User: The target is a putative transcriptional regulator with C-terminal CBS domains, from Bacteria, and the sequence shown may be only one of its domains.
Target sequence: MSIAFEKLKARLLANPKVKAEYDALAPEFEIAAELLRARLRAGLSQAELAARMGTSQSTIARLENGQTLPSTKTLLRFAEATGSKMHVRLSAA
Starting binder: MKYKKIIKAFEEVLSEEEKEFYEKHKDYLEELIEEAIETGDPKEIAKIVYIIDFFGILEYHLENQ

Co-folded model of the target and the binder:
């Protein structure tokens, strides 16, 4: 991430109302970020991954931008199609 | 939801095209971020921070190919 974007992110999160909303959205977007990383790591387009999973490109896009919280079954299929391993941890706060 | 359209279009470009598309549109992304900040809505601003995070992932991937 560019230095300009890192500074902008820090400035936006300095607002406690923004920080609270950011933290509330974290589960959806953290999953979405891992899915994006898995697809990029595999060298696949969204259309190619969709074909491997038997779904549409728009479904992949919704998963990767945090619009849809995937089921465990969907996560496993995504991992298999991208050559990734799924690990789940619930850590103490 | 124009930030989602930009991300979706970028993710549809696979190799050299993905890099070219990202570099062409990264300054445009900053303008979209400024527009979202002007809404004053903390939830919309938080979503912009996640869009920034996603572009950081794409940038890292393109730089390490």
């Amino acid at each position: 991430m560019s230095i300009a974007f890192e500074k902008l992110k820090a400035r936006l999160l300095a607002n406690p109302k923004v920080k609270a909303e950011y933290d509330a959205l974290a589960p959806e977007f953290e999953i979405a970020a891992e899915l994006l990383r898995a697809r990029l790591r595999a060298g696949l387009s969204q259309a190619e991954l969709a074909a491997r999973m038997g779904t549409s490109q728009s479904t992949i896009a919704r998963l990767e931008n945090g619009q849809t919280l995937p089921s465990t079954k969907t996560l496993l299929r995504f991992a298999e199609a991208t050559g990734s391993k799924m690990h789940v941890r619930l850590s103490a706060a | 939801m124009k930030y989602k359209k930009i991300i979706k279009a970028f993710e549809e470009v696979l190799s050299e095209e993905e890099k070219e598309f990202y570099e062409k549109h990264k300054d445009y992304l900053e303008e979209l971020i400024e527009e979202a900040i002007e809404t004053g809505d903390p939830k919309e601003i938080a979503k912009i921070v996640y869009i920034i995070d996603f572009f950081g992932i794409l940038e890292y991937h393109l730089e390490n190919q």
Every structure and every change in binding discussed here comes from a structure prediction model's confidence in the interface; none was measured in a lab. The first step makes three edits to the binder: M to Y at position 1, V to A at position 49 and I to K at position 57. Is its grip on the target predicted to weaken or strengthen?

Expert: It is predicted to weaken, by a large margin, so the starting design stays the best so far. In that design V49 and I57 both sit on helix 3. V49 lies against the target's K9, L12, L13 and Y22, and I57 against its A33, L36 and R37, while M1 has no steady contact. With the edits, the model finds no placement it trusts, so the new contacts can't be read. One likely problem is K57, which brings a positive charge close to the target's R37, but the three edits aren't separated.

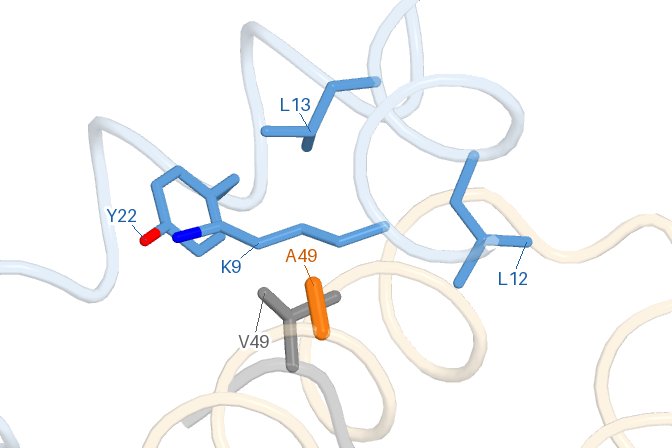
V to A at position 49, with the old side chain in gray, the new one in orange and the target's K9, L12, L13 and Y22 in blue. Here and below, any dashes link polar atoms that lie close in one sampled model; the text follows the consensus of the predictions, so the two can differ.

User: The next step starts again from the original binder, with E to N at position 11, S to A at position 15 and Y to H at position 50. Would the predictions call this a downgrade from the best design so far?

Expert: No, a large predicted upgrade, and all three edits are carried forward. On helix 1, E11 only grazes the target's Q46, whereas N11 hydrogen-bonds to N65. A15 gains a light touch on Q46 and Q57. On helix 3, H50 keeps Y50's hydrogen bond to the backbone of the target's Y22 and its packing on Y22, L25 and F29, and adds A26. Elsewhere, the binder's E17 and E34 form salt bridges with the target's R39 and R11. These pairings of opposite charge probably help, though no single edit can take the credit.

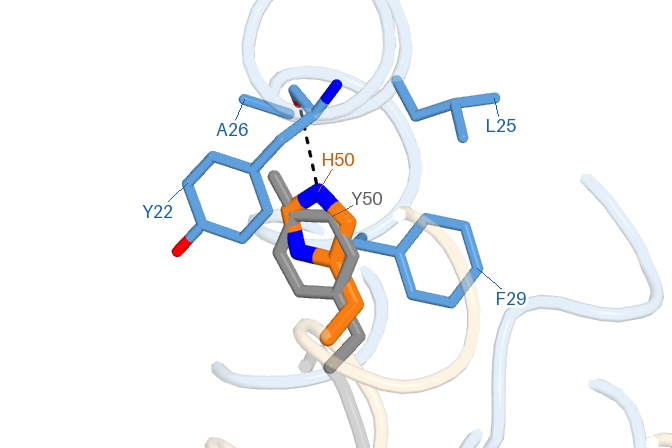
Y to H at position 50, beside the target's Y22, L25, A26 and F29.

User: Now take Y to S at position 22, A to Y at position 46 and K to M at position 47, all in the binder. Which way is affinity for the target expected to move?

Expert: Sharply downward, so these edits are dropped. On helix 2, the binder's own Y22 only brushes the target's F5, and S22 loses even that. On helix 3, Y46 keeps A46's contacts with the target's E21 and Y22 and reaches L25 as well, while M47 still packs on F29 as K47 did. The losses lie elsewhere: E17 no longer pairs with R39, and H50 gives up its hydrogen bond to the backbone of the target's Y22. Losing those polar contacts may cost more than the larger side chain at 46 brings.

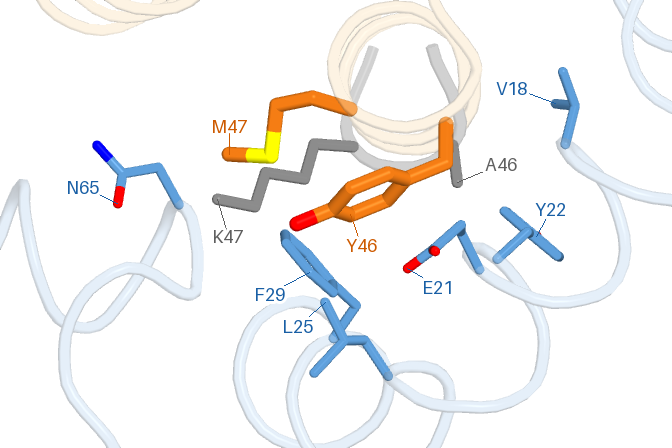
A to Y at position 46 and K to M at position 47, near the target's V18, E21, Y22, L25, F29 and N65.

User: The following step has E to Y at position 23, E to H at position 30 and I to L at position 45. Is the target predicted to be bound less tightly?

Expert: No, more tightly, and the three edits join the best design so far. Position 23, on helix 2, has no steady contact before or after. Also on helix 2, E30 packs on the target's F5, while H30 covers both F5 and L8. L45, on helix 3, holds the same ground as I45, against L12 and V18. A histidine ring may suit greasy F5 and L8 better than a charged glutamate does, but the edits came together, so that remains a guess.

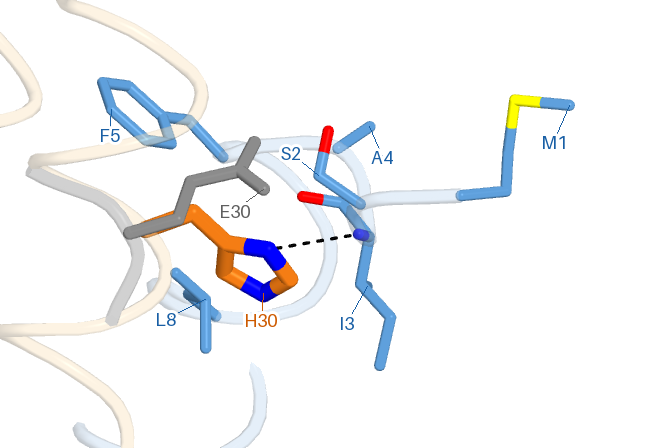
E to H at position 30, near the target's M1, S2, I3, A4, F5 and L8.

User: Next come E to A at position 17, L to F at position 45 and F to L at position 55. Does the predicted grip weaken or strengthen?

Expert: Neither; it is predicted to stay about the same, and the edits are not kept. A17, in a loop, loses the salt bridge E17 made with the target's R39 and merely grazes L40. On helix 3, F45 still packs on L12 and V18, and L55 still packs on F5. Meanwhile the binder's L14 settles on L36, and its backbone hydrogen-bonds to R39. Those gains may offset the lost charge pair.

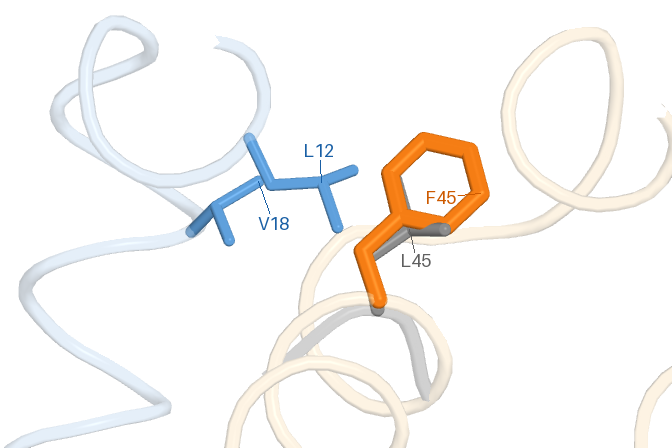
L to F at position 45, against the target's L12 and V18.

User: This step has four edits: F to Q at position 10, L to W at position 14, A to L at position 46 and K to R at position 47. Should it be considered a predicted downgrade from the best design so far?

Expert: Yes, a large one, so the best design is unchanged. On helix 1, F10 packs on the target's N65, but Q10 hardly reaches it. W14 trades L14's light touches on L36, R39, Q46 and E64 for firm packing on Q46 alone. On helix 3, L46 keeps A46's contacts with E21 and Y22, while R47 leaves L25 and F29 for a faint touch on Q67. Lost contact at 10 and 47 is a plausible cause, though four edits share the blame.

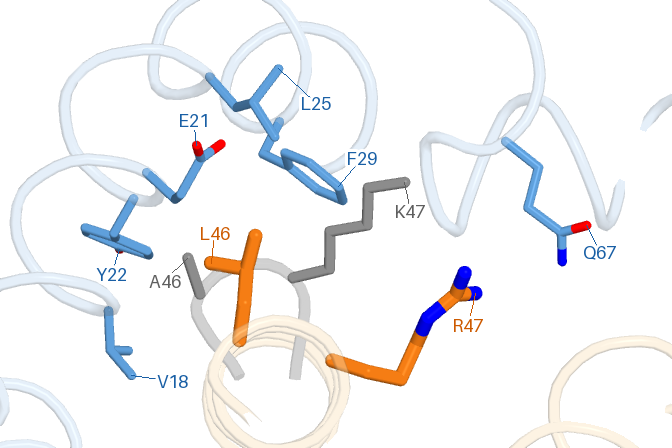
A to L at position 46 and K to R at position 47, near the target's V18, E21, Y22, L25, F29 and Q67.

User: Now L to T at position 29, I to M at position 48 and I to G at position 51. Which direction is affinity predicted to take?

Expert: Downward, plainly, and the edits are set aside. T29, on helix 2, still packs on the target's F5, as L29 did. On helix 3, M48 loses a light touch on L12, and G51 loses one on N65. All three changes are modest on paper. Threonine is smaller and more polar than leucine, so it may cover F5 less well, but the step doesn't isolate it.

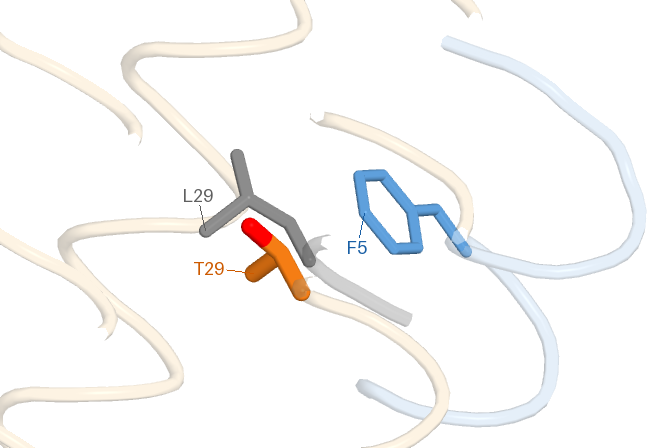
L to T at position 29, beside the target's F5.

User: The next edits are Y to F at position 3, F to L at position 10, V to P at position 49 and F to L at position 54. Is the target expected to be held less tightly?

Expert: No, more tightly, and all four edits are carried forward. Yet the edited positions keep their contacts: none at 3; N65 at 10; K9, L12, L13 and Y22 at 49; and F29, A32, A33 and N65 at 54. Elsewhere, L14 now packs on the target's L36 and I48 on its L12, while D53 loses a hydrogen bond to Y22. The contacts don't clearly explain the gain. Proline usually fits poorly inside a helix, so P49 deserves some caution.

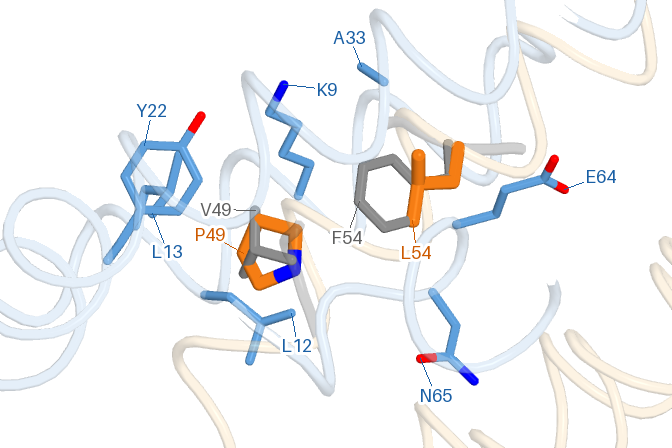
F to L at position 54 and V to P at position 49, near the target's K9, L12, L13, Y22, A33, E64 and N65.

User: From that design, the edits are L to F at position 10, V to T at position 13, H to E at position 30 and P to V at position 49. Three of them restore earlier residues. Is the predicted grip weaker or stronger?

Expert: Weaker, so L10, V13, H30 and P49 stay. The edited positions again look much alike: F10 packs on the target's N65, position 13 touches nothing steadily, E30 adds A4 to F5 and L8, and V49 covers the same four residues as P49. Away from them, L14 loses L36, I48 loses L12 and I7 loses Q67. That thinner greasy contact may matter, but nothing here shows which edit is responsible.

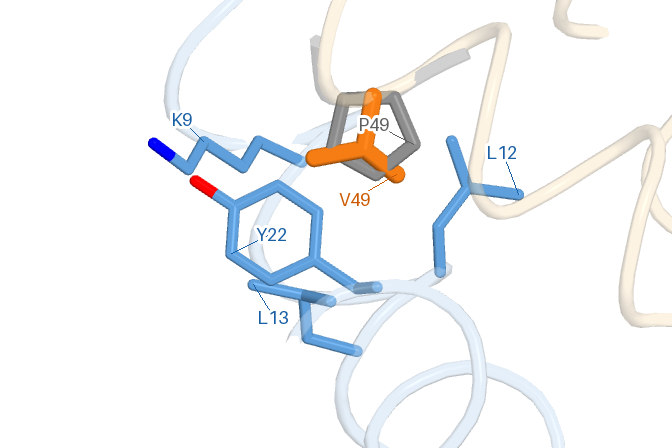
P to V at position 49, against the target's K9, L12, L13 and Y22.

User: Then I to Q at position 37, H to D at position 50 and I to W at position 57. Would this rank as a predicted downgrade?

Expert: Yes, a severe one, and the best design so far stands. The model can't settle on how this variant would sit, so only the old contacts can be described. I37, on helix 2, packs on the target's L12. On helix 3, H50 bonds to the backbone of Y22 and packs on Y22, L25, A26 and F29, while I57 rests on A33, L36 and R37. A charged aspartate is likely a poor match for the greasy residues around position 50, though Q37 or W57 could be just as much at fault.

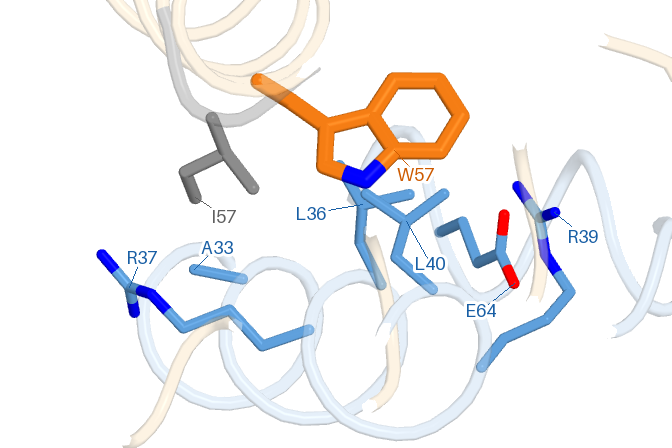
I to W at position 57, laid onto the earlier design's pose near the target's A33, L36, R37, R39, L40 and E64.

User: Next, K to E at position 26, P to A at position 49 and E to D at position 59. Which way does the predicted affinity go?

Expert: Down, and the edits are not kept. Two positions actually gain: E26, on helix 2, still packs on the target's F5 and adds a hydrogen bond to S2, and D59, on helix 3, bonds to the backbone of M1. A49, however, keeps only Y22 and loses K9, L12 and L13. The smaller side chain may leave that patch poorly covered, at a cost the new hydrogen bonds don't repay.

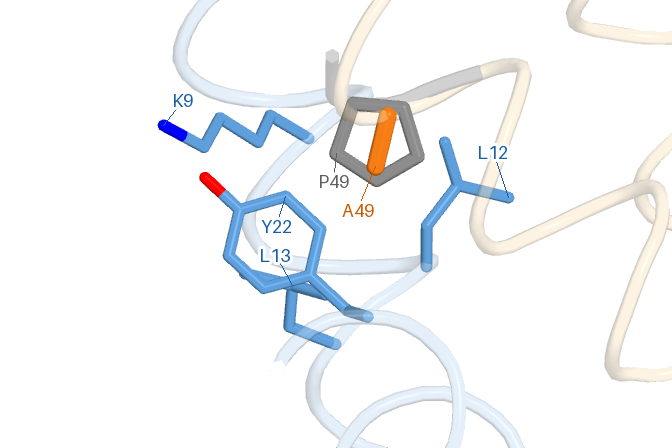
P to A at position 49, beside the target's K9, L12, L13 and Y22.

User: Now K to H at position 26, H to A at position 30 and I to L at position 48. Is the target predicted to be bound less tightly?

Expert: No, about equally tightly, so the best design is left as it was. On helix 2, H26 packs on the target's S2 as well as F5 and hydrogen-bonds to S2, while A30 keeps F5 but gives up L8. On helix 3, L48 packs on L12 just as I48 did. The gain at 26 may balance the loss at 30.

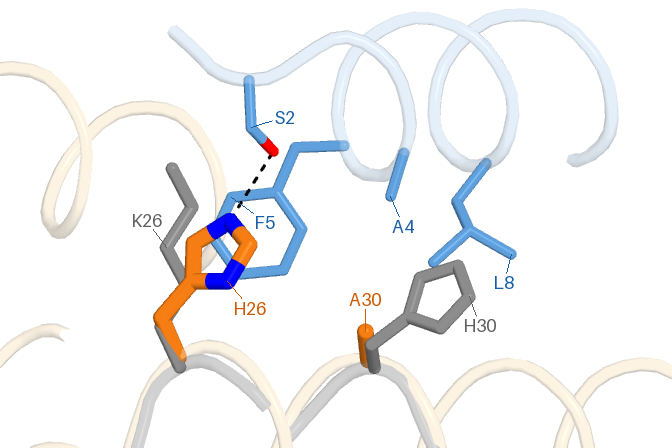
K to H at position 26 and H to A at position 30, near the target's S2, A4, F5 and L8.

User: What about E to R at position 34, A to Q at position 46 and D to G at position 53: is the predicted grip weakened or strengthened?

Expert: Weakened, drastically, and nothing is carried forward. No reliable arrangement emerges for this variant. Before the edits, E34 on helix 2 pairs with the target's R11 and packs on L8, D53 on helix 3 pairs with K9, and A46 packs on E21 and Y22. R34 would set positive against positive at R11, and G53 has no charge to offer K9. Losing both pairings is a reasonable suspect, with Q46 untested on its own.

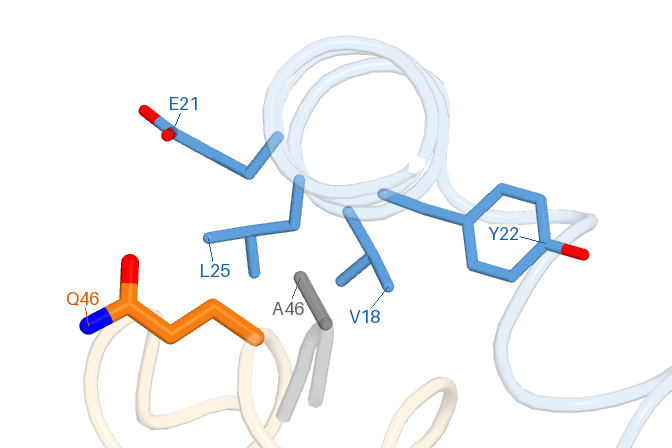
A to Q at position 46, laid onto the earlier design's pose near the target's V18, E21, Y22 and L25.

User: The next step has I to H at position 7, P to F at position 49, H to L at position 50 and I to L at position 52. Do the predictions make it a downgrade?

Expert: Yes, a large one, so all four are dropped. H7, on helix 1, does well locally, keeping the target's Q67, adding N65 and hydrogen-bonding to Q67. The rest are on helix 3. F49 loses L13, and L52 keeps F5 but loses M1 and K9. L50 packs where H50 did but drops the hydrogen bond to the backbone of Y22, which a leucine side chain can't make. That loss may weigh heavily, though the step doesn't prove it.

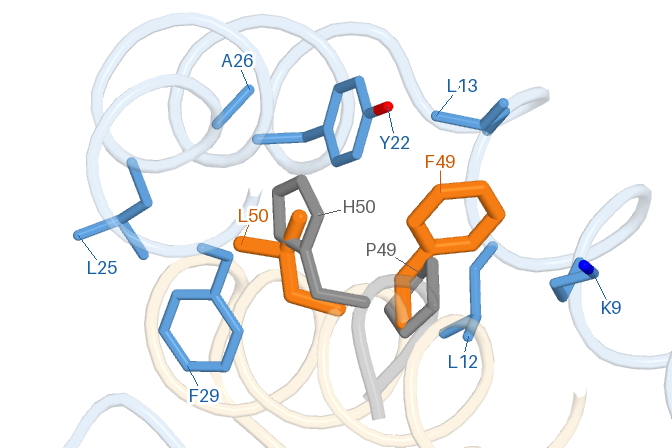
H to L at position 50 and P to F at position 49, near the target's K9, L12, L13, Y22, L25, A26 and F29.

User: Then I to V at position 7, H to E at position 30, A to G at position 46 and P to G at position 49. Which direction is affinity predicted to move?

Expert: Nowhere much; it comes out about the same, and the best design so far is kept. V7 swaps packing on the target's Q67 for a light touch on N65, and E30 still covers F5 and L8. G46 and G49 only skim their old neighbors. D53 regains a hydrogen bond to Y22, which may compensate in part. Since G49 is smaller still than alanine, side-chain size at 49 can't be the whole story there.

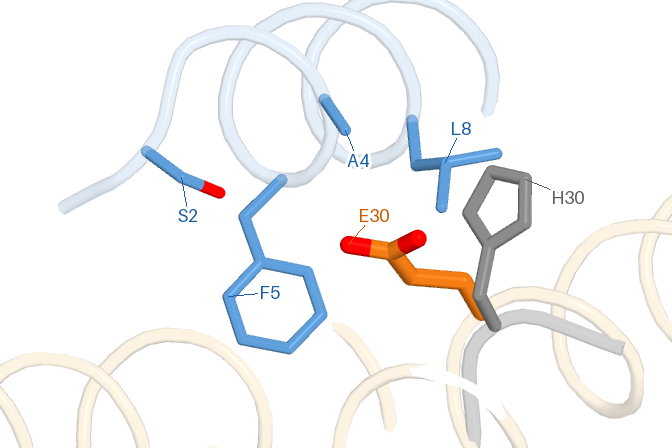
H to E at position 30, near the target's S2, A4, F5 and L8.

User: And I to N at position 7, K to I at position 26 and H to E at position 61: is the target expected to be bound less tightly?

Expert: Yes, far less tightly, and the edits are rejected. N7 has no steady contact, I26 only skims the target's F5, and E61, near the end of helix 3, still packs on L40. The whole binder also shifts on the target: L10 and N11 lose N65, and L14 loses L36. Polar N7 may fail to anchor helix 1 as I7 did, but the other two edits could contribute.

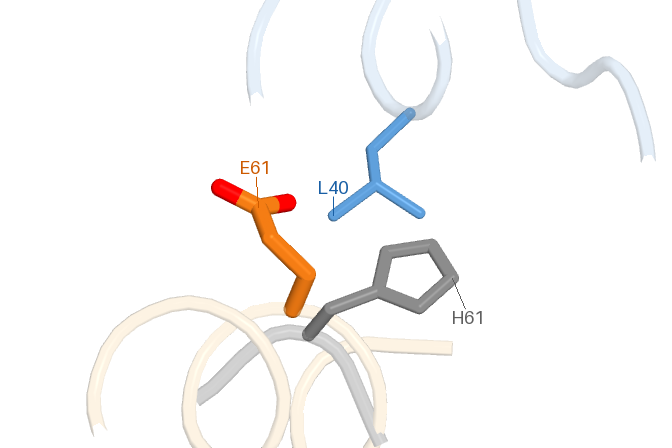
H to E at position 61, beside the target's L40.

User: Which design ends up the overall best, and what is its sequence?

Expert: The one that gained F3, L10, P49 and L54, on top of N11, A15, H50, Y23, H30 and L45 from earlier steps. It is predicted to bind far better than the starting binder, and its modelled interface is confident. Whether it binds in reality is unknown.
Final binder: MKFKKIIKALNEVLAEEEKEFYYKHKDYLHELIEEAIETGDPKELAKIPHIIDLFGILEYHLENQ

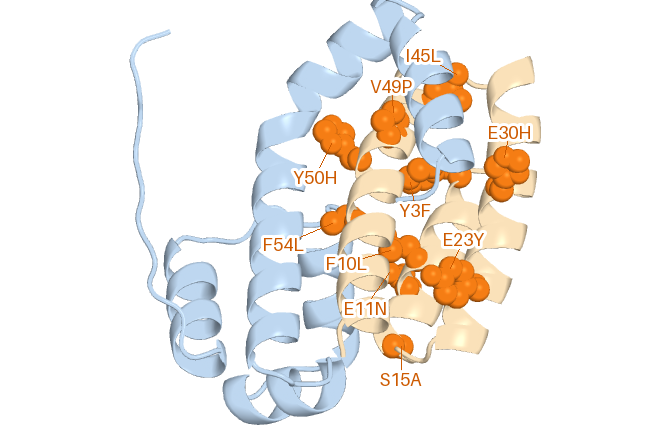
The whole final complex, with the target in pale blue, the binder in pale orange and the side chains that differ from the start as orange spheres.

User: So what does this target want from a binder?

Expert: The predictions favor a greasy helix 3 with a few well-placed polar groups. Position 50 should hydrogen-bond to the backbone of the target's Y22 while packing on Y22, L25, A26 and F29; histidine is favored, and aspartate and leucine both appear in steps that fall far behind. Position 45 wants a greasy side chain against L12 and V18, and 54 takes phenylalanine or leucine. Isoleucine is the safe choice at 57, since lysine and tryptophan both came in failed combinations. Beside E21 and Y22, position 46 seems best kept small. Position 49 is less clear: proline is in the best design, but glycine held level in one combination.

The target's K9 and R11 call for acids, met by D53 and E34. E17 also pairs with R39, but looks dispensable. On helix 2, L29 suits F5, while position 30 tolerates several residues. On helix 1, a greasy residue at 10 and asparagine at 11 both meet N65, and 7 is best left greasy.

What to avoid, on these predictions, is positive charge facing K9, R11 or R37, polar replacements for greasy contacts, and bulk at 46. Most edits were tested in groups, so these are leanings to test one at a time.